A tryptophan on a loop, beside two helical leucines and several charged side chains, marks the binding site on our target, the carrier domain of the non-reducing polyketide synthase aoiG from Aspergillus oryzae. Every structure and every shift in binding described here is computed, not measured.

Target sequence: PHVEDAWQQVLEMIARELGVDPGQLTEDVNFTDMGVDSLMSLTIIGNFREFLSLDVPWSLFEDCPSVQSLRIYLNMSS

Starting minibinder, 74 residues: STPLDRVITRAVGAYRRFKAAGGDAEALERIRQESLELKRELKAVRGADPREVRAIMKFINDLLAAVERRQRAL

Predicted complex (target, then binder):
């Protein structure tokens, strides 16, 4: 339940929606290049809010287009 | 919960039902009608962050397009 666990949970949740291995979500990856579209983005954000209790805006992926930017925004260790 | 949160919660639920619906014509029509209702409700929301409203509106419009596309394929 610490920060490291939280970041891994975030990556796993994104990877599940994409149908990829979490290890493919390296820091320099852009979400749209991996296939994240508007339908997927809002689904992921809903899951973040519901299952991880993250209070993030519905516009999250507009401000955080890459894995690194998302980690920084969420203030999580990798 | 805020009116915006209620709209998106229902919209995401509608999308989940769309993914499960396959070619079930009655389910698709119910999802289409709910999505149109949610679009109207979103337009009535006041005081919300315009960036969030825009993101949710795009979601609803994309869902409507996907539903209508599948309906045409039946």
């Amino acid at each position: 339940p610490h920060v490291e666990d939280a970041w891994q949970q975030v990556l796993e949740m994104i990877a599940r929606e994409l149908g990829v291995d979490p290890g493919q979500l390296t820091e320099d990856v852009n979400f749209t290049d991996m296939g994240v579209d508007s339908l997927m983005s809002l689904t992921i954000i809903g899951n973040f809010r519901e299952f991880l209790s993250l209070d993030v805006p519905w516009s999250l992926f507009e401000d955080c287009p890459s894995v690194q930017s998302l980690r920084i925004y969420l203030n999580m260790s990798s | 919960s805020t009116p915006l949160d209620r709209v998106i919660t229902r919209a995401v639920g509608a999308y989940r039902r769309f993914k499960a619906a396959g070619g079930d014509a009655e389910a698709l029509e119910r999802i289409r009608q709910e999505s149109l209702e949610l679009k109207r409700e979103l337009k009535a929301v006041r005081g919300a962050d315009p960036r969030e409203v825009r993101a949710i509106m795009k979601f609803i419009n994309d869902l409507l397009a996907a539903v209508e596309r599948r309906q045409r394929a039946l």

Each variant is compared with the reference, the best design so far. Residues belong to the binder unless marked as the target's.

## Positions 55 and 58

Is p.Ala55Asp with p.Lys58Ala likely to make the binder stickier? No, likely far less sticky. On helix 3, Ala55 grazes target Leu42, Trp58, Ser59 and Glu62, while Lys58 rests against target Ser38. The variant cannot be placed reliably. An acid near hydrophobic groups and another acid may be costly, though losing the lysine could also matter.

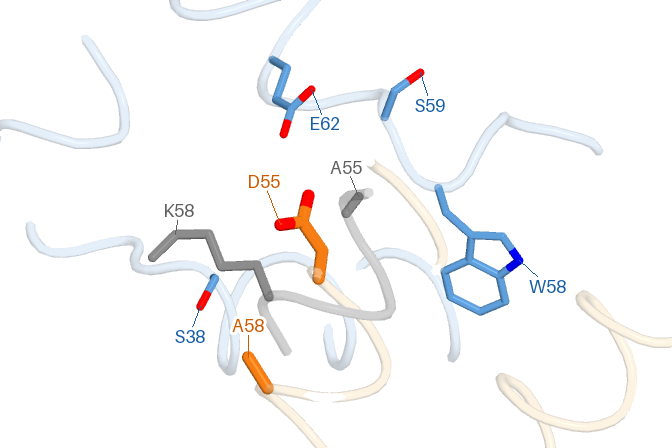
Mutations p.Ala55Asp and p.Lys58Ala (old side chains gray, new orange) with target Ser38, Trp58 and Glu62 (blue). These views use one predicted model apiece and draw its polar contacts as dashes; the discussion ignores those that don't recur across predictions.

## Position 59

True or false: the p.Phe59Asn variant would outperform the reference. False, it is predicted to underperform. Phe59, on helix 3, lies against target Leu39 and Leu42. Polar asparagine probably suits these leucines less well, and no dependable binding arrangement emerges.

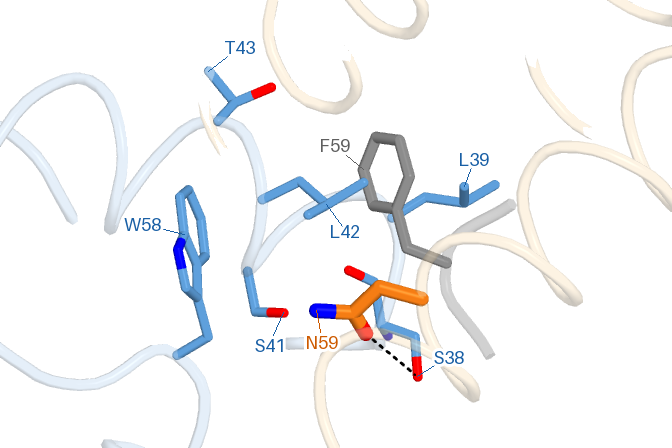
Mutation p.Phe59Asn with target Leu39 and Leu42.

## Positions 56, 59 and 63

Should the variant combining p.Ile56Leu, p.Phe59Tyr and p.Leu63Lys be considered a downgrade? Yes, a predicted downgrade. Ile56 meets target Trp58, Phe59 covers the target's leucines, and Leu63 brushes target Leu39. Added polarity may spoil this hydrophobic face, but the variant's placement is uncertain and no mutation can be singled out.

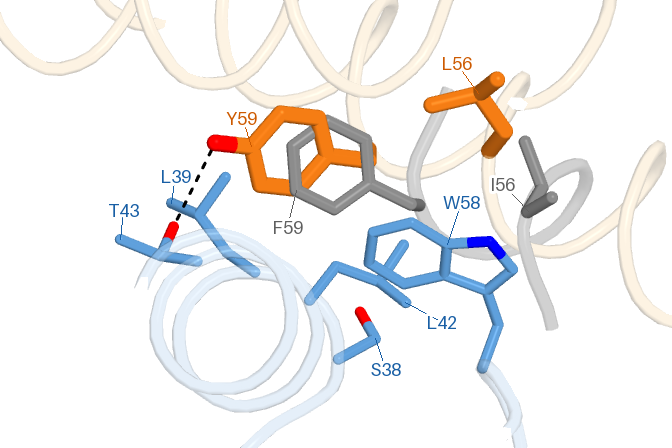
Mutations p.Phe59Tyr and p.Ile56Leu with target Leu39, Leu42 and Trp58.

## Positions 52, 55 and 59

Might a variant with p.Glu52His, p.Ala55Val and p.Phe59Leu bind more poorly? Yes, poorer binding is expected. Glu52, on helix 3, forms a salt bridge with target Arg49, touches target Pro57 and Trp58, and hydrogen-bonds to the latter's backbone. Without a trustworthy complex, lost charge, crowding at 55 and the missing ring at 59 all remain possible causes.

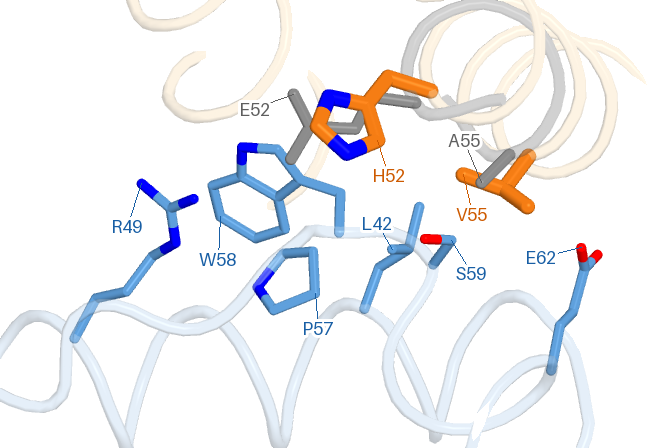
Mutations p.Glu52His and p.Ala55Val with target Arg49, Pro57 and Trp58.

## Position 54

Is p.Arg54Lys likely to make the binder stickier? No, binding is likely about unchanged. Arg54, on helix 3, pairs with target Glu62, whereas lysine finds no lasting partner. Keeping a positive charge nearby may be enough.

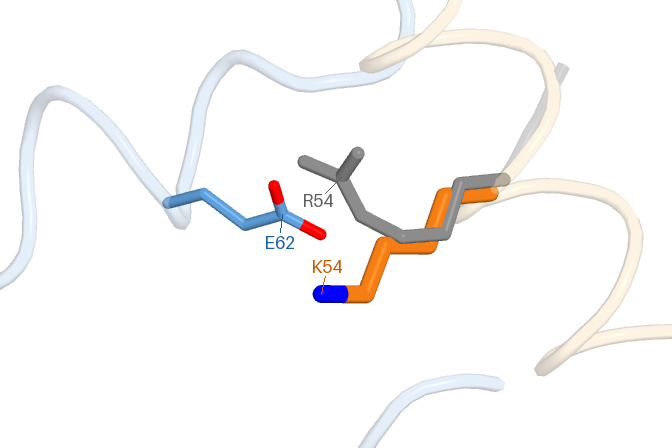
Mutation p.Arg54Lys with target Glu62.

## Position 31

True or false: p.Ile31Ala would improve on the reference. False, the two are predicted roughly to tie. Neither side chain at this helix 2 position holds a contact with the target, which probably explains the indifference.

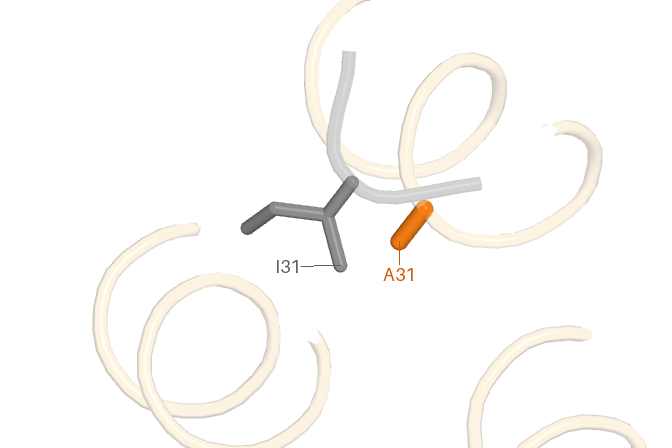
Mutation p.Ile31Ala, with no target residue near enough to draw.

## Position 15

Does p.Tyr15Trp count as a downgrade? No, it is modelled as essentially a lateral move. Tyr15, on helix 1, leans on target Leu39. Tryptophan keeps that contact and reaches target Thr43, so touching more surface need not bring a gain.

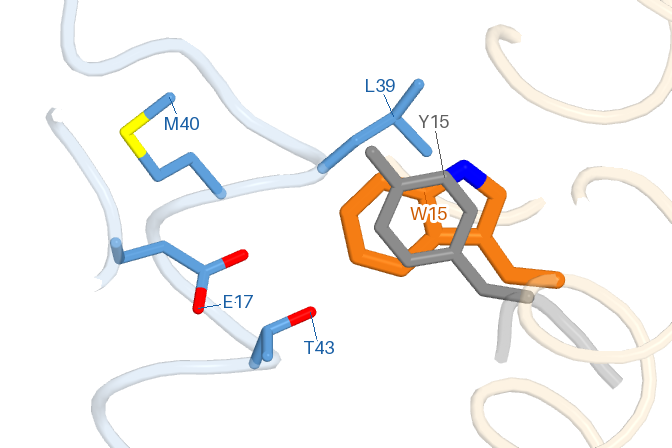
Mutation p.Tyr15Trp with target Leu39 and Thr43.

## Position 52

Might the p.Glu52Lys variant bind more poorly? Yes, much poorer binding is expected. The acid that paired with target Arg49 becomes a positive charge, and no convincing complex forms. Repulsion is a plausible cause.

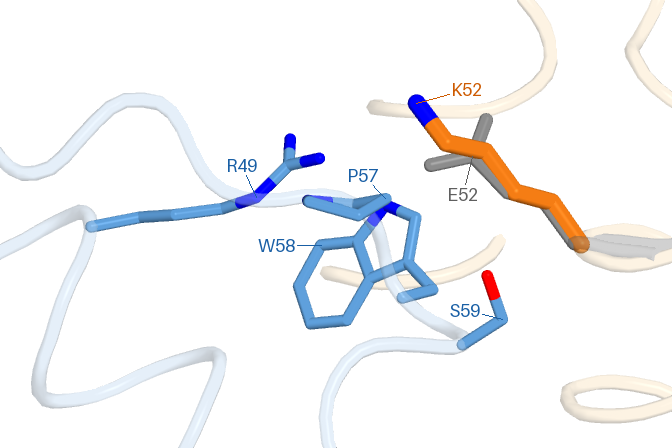
Mutation p.Glu52Lys, laid onto the earlier design's pose, with target Arg49, Pro57 and Trp58.

## Positions 19 and 59

Are p.Lys19Ile and p.Phe59Ser together likely to make the binder stickier? No, likely about as sticky as before. On helix 1, position 19 trades a glancing contact with target Glu17 for one with target Thr43. Ser59 loses target Leu39 but still meets target Leu42 and hydrogen-bonds to the backbone of target Ser38. That bond, or the isoleucine, may offset losing the ring.

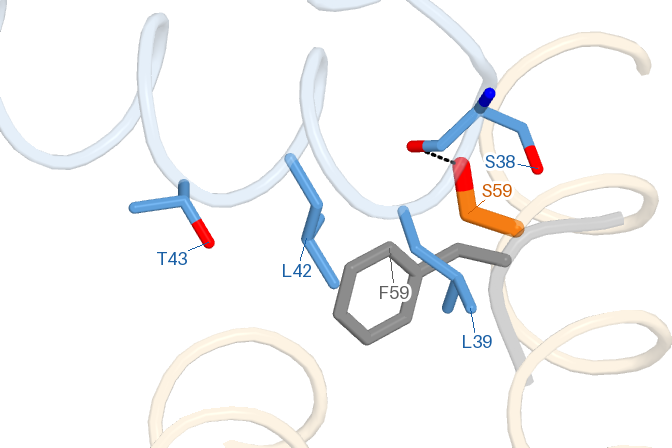
Mutation p.Phe59Ser with target Ser38, Leu39 and Leu42.

## Position 56

True or false: the p.Ile56Glu variant would outperform the reference. False, it is expected to underperform. Ile56 presses against target Trp58, and glutamate leaves the binder without a clear placement. Shielding a charge from water beside that ring is probably unfavorable.

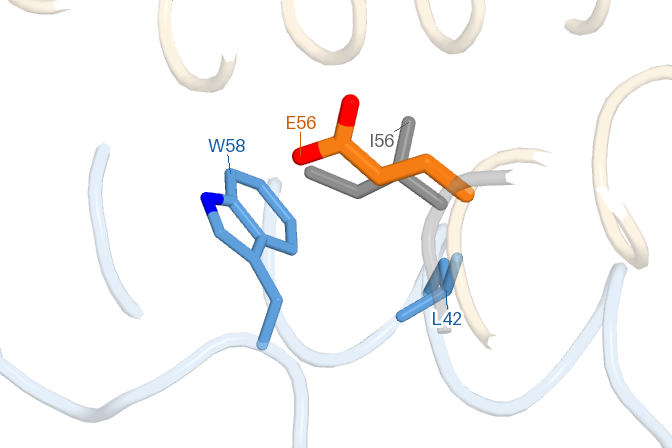
Mutation p.Ile56Glu with target Leu42 and Trp58.

## Positions 11 and 15

Should p.Ala11Leu with p.Tyr15Leu be considered a downgrade? No, it is a large predicted upgrade. Ala11 had no stable contact and Tyr15 touched target Leu39; now both helix 1 leucines settle against target Leu42. Elsewhere, Lys19 hydrogen-bonds to target Thr43, Ala55 meets target Trp58, and Phe59 exchanges target Leu39 for target Ser41. The pair seems to give a snugger hydrophobic fit, and both mutations enter the reference.

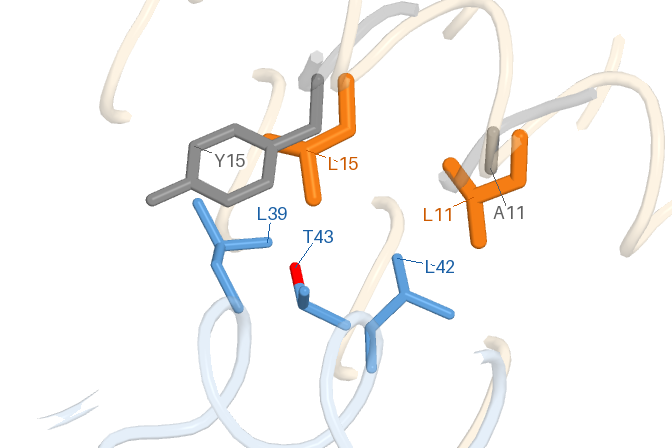
Mutations p.Tyr15Leu and p.Ala11Leu with target Leu39, Leu42 and Thr43.

## Position 5

Might p.Asp5Glu make binding poorer? No, better binding is expected. Asp5, on helix 1, paired with target Arg49 in the starting design, but it has no persistent contact in the current reference, and neither does its replacement. The contacts leave this gain unexplained. Glu5 is carried forward.

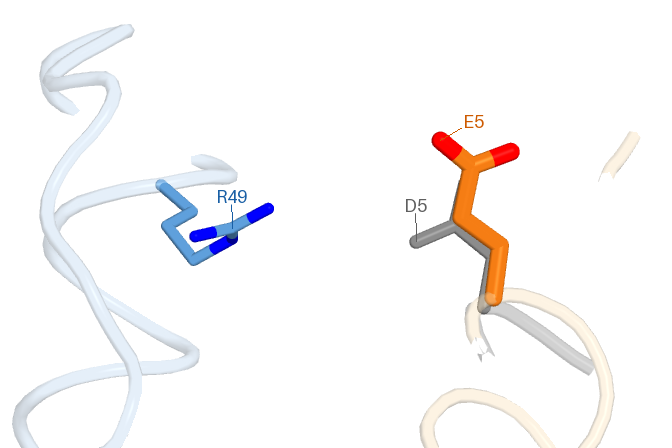
Mutation p.Asp5Glu with target Arg49.

## Positions 8, 51 and 52

Are p.Ile8Lys, p.Arg51Tyr and p.Glu52Asp together likely to make the binder stickier? Yes, likely stickier. On helix 1, Lys8 keeps isoleucine's contact with target Trp58, although it sits near the like charge of target Arg49. On helix 3, Tyr51 replaces a salt bridge to target Asp63 with a hydrogen bond and rests on target Ser59, while the shorter Asp52 lets go of target Pro57 and Trp58.

Meanwhile, target Arg49 gains a salt bridge from Glu5 and a hydrogen bond from Thr9, and Leu11 reaches target Trp58. These gains may outweigh the losses, which include Lys19's bond to target Thr43 and Asp62's contact with target Leu39. All three mutations join the reference, their separate contributions unknown.

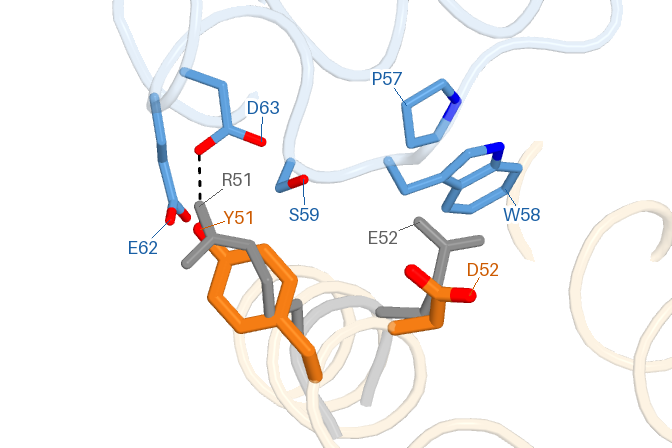
Mutations p.Arg51Tyr and p.Glu52Asp with target Trp58, Ser59 and Asp63.

## Position 54 again

True or false: the p.Arg54Glu variant would outperform the reference. False, it is predicted to fall far short. An acid replaces the partner of target Glu62, and the binder has no reliable placement. Since lysine was tolerated earlier without the salt bridge, repulsion seems the likelier culprit.

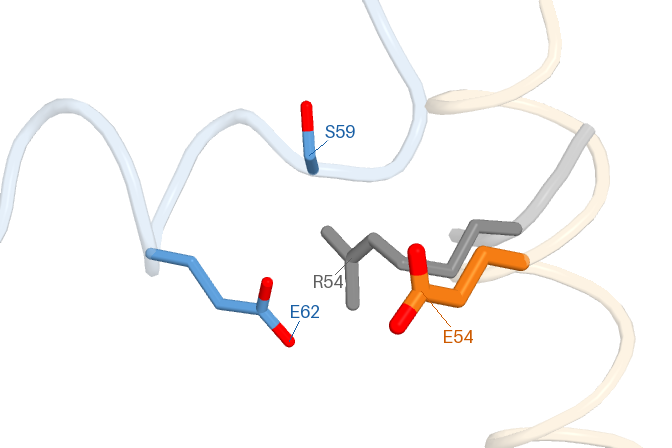
Mutation p.Arg54Glu with target Ser59 and Glu62.

## Position 8

Is p.Lys8Leu a downgrade from the reference? Yes, a large one by prediction. Leucine removes the like charge beside target Arg49 but only skims that residue and target Leu42 and Trp58. Glu5 and Thr9 lose target Arg49, and Leu11 loses target Trp58. New contacts, such as Val12 with target Leu42, apparently cannot compensate, suggesting that lysine helps seat helix 1.

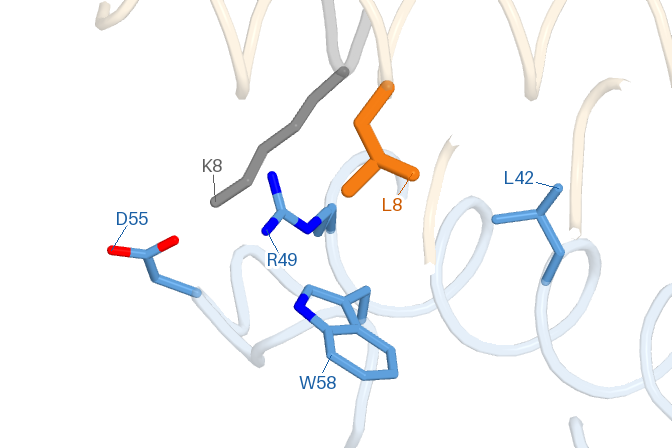
Mutation p.Lys8Leu with target Leu42, Arg49 and Trp58.

## Positions 9 and 51

Might p.Thr9Phe with p.Tyr51Thr weaken binding? Yes, far poorer binding is expected. Neither new side chain engages the target steadily. The hydrogen bonds to target Arg49 and Asp63 vanish, along with tyrosine's contact with target Ser59 and Leu11's with target Trp58. Either mutation, or both, could be responsible.

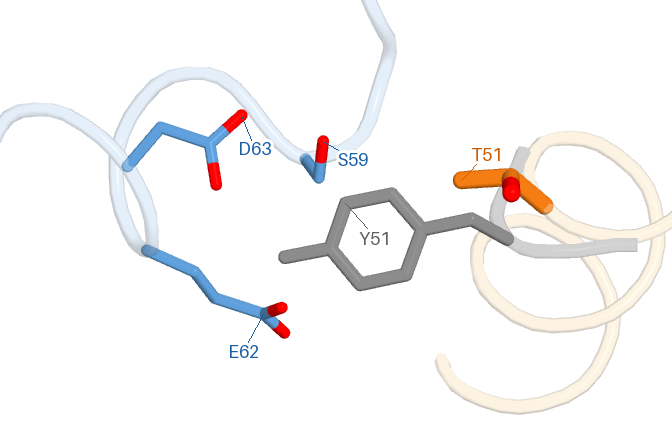
Mutation p.Tyr51Thr with target Ser59, Glu62 and Asp63.

## What the target wants

The best design carries p.Asp5Glu, p.Ile8Lys, p.Ala11Leu, p.Tyr15Leu, p.Arg51Tyr and p.Glu52Asp, and is predicted to bind far better than the start.

Final sequence: STPLERVKTRLVGALRRFKAAGGDAEALERIRQESLELKRELKAVRGADPYDVRAIMKFINDLLAAVERRQRAL

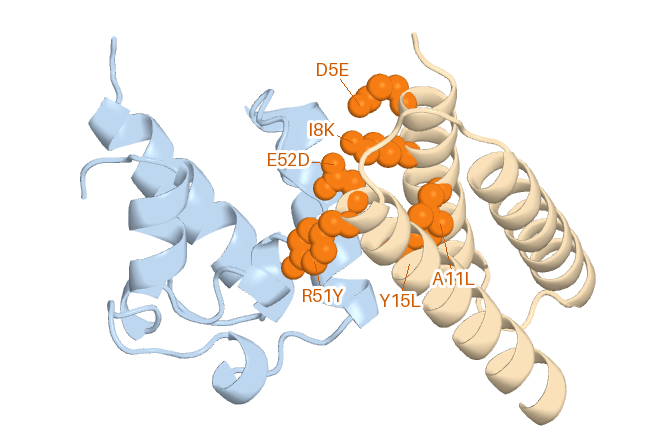
The final complex, target pale blue and binder pale orange, with side chains that differ from the start as orange spheres.

The predictions favor a hydrophobic center: Leu11 and Leu15 against target Leu42, and Val12, a small Ala55, Ile56 and Phe59 around target Trp58. Lys8 also touches that ring and is preferred to leucine.

At the rim they favor polar partners: Glu5 and Thr9 for target Arg49, Tyr51 for target Asp63, and a positive charge at 54 for target Glu62. Arg16 meets target Asn47 and Glu50, and Asp62 bonds to target Ser38, though neither position was varied.

The predictions argue against acids at 54, 56 and possibly 55, lysine at 52, asparagine at 59, and giving up the hydrogen bonds at 9 and 51 together.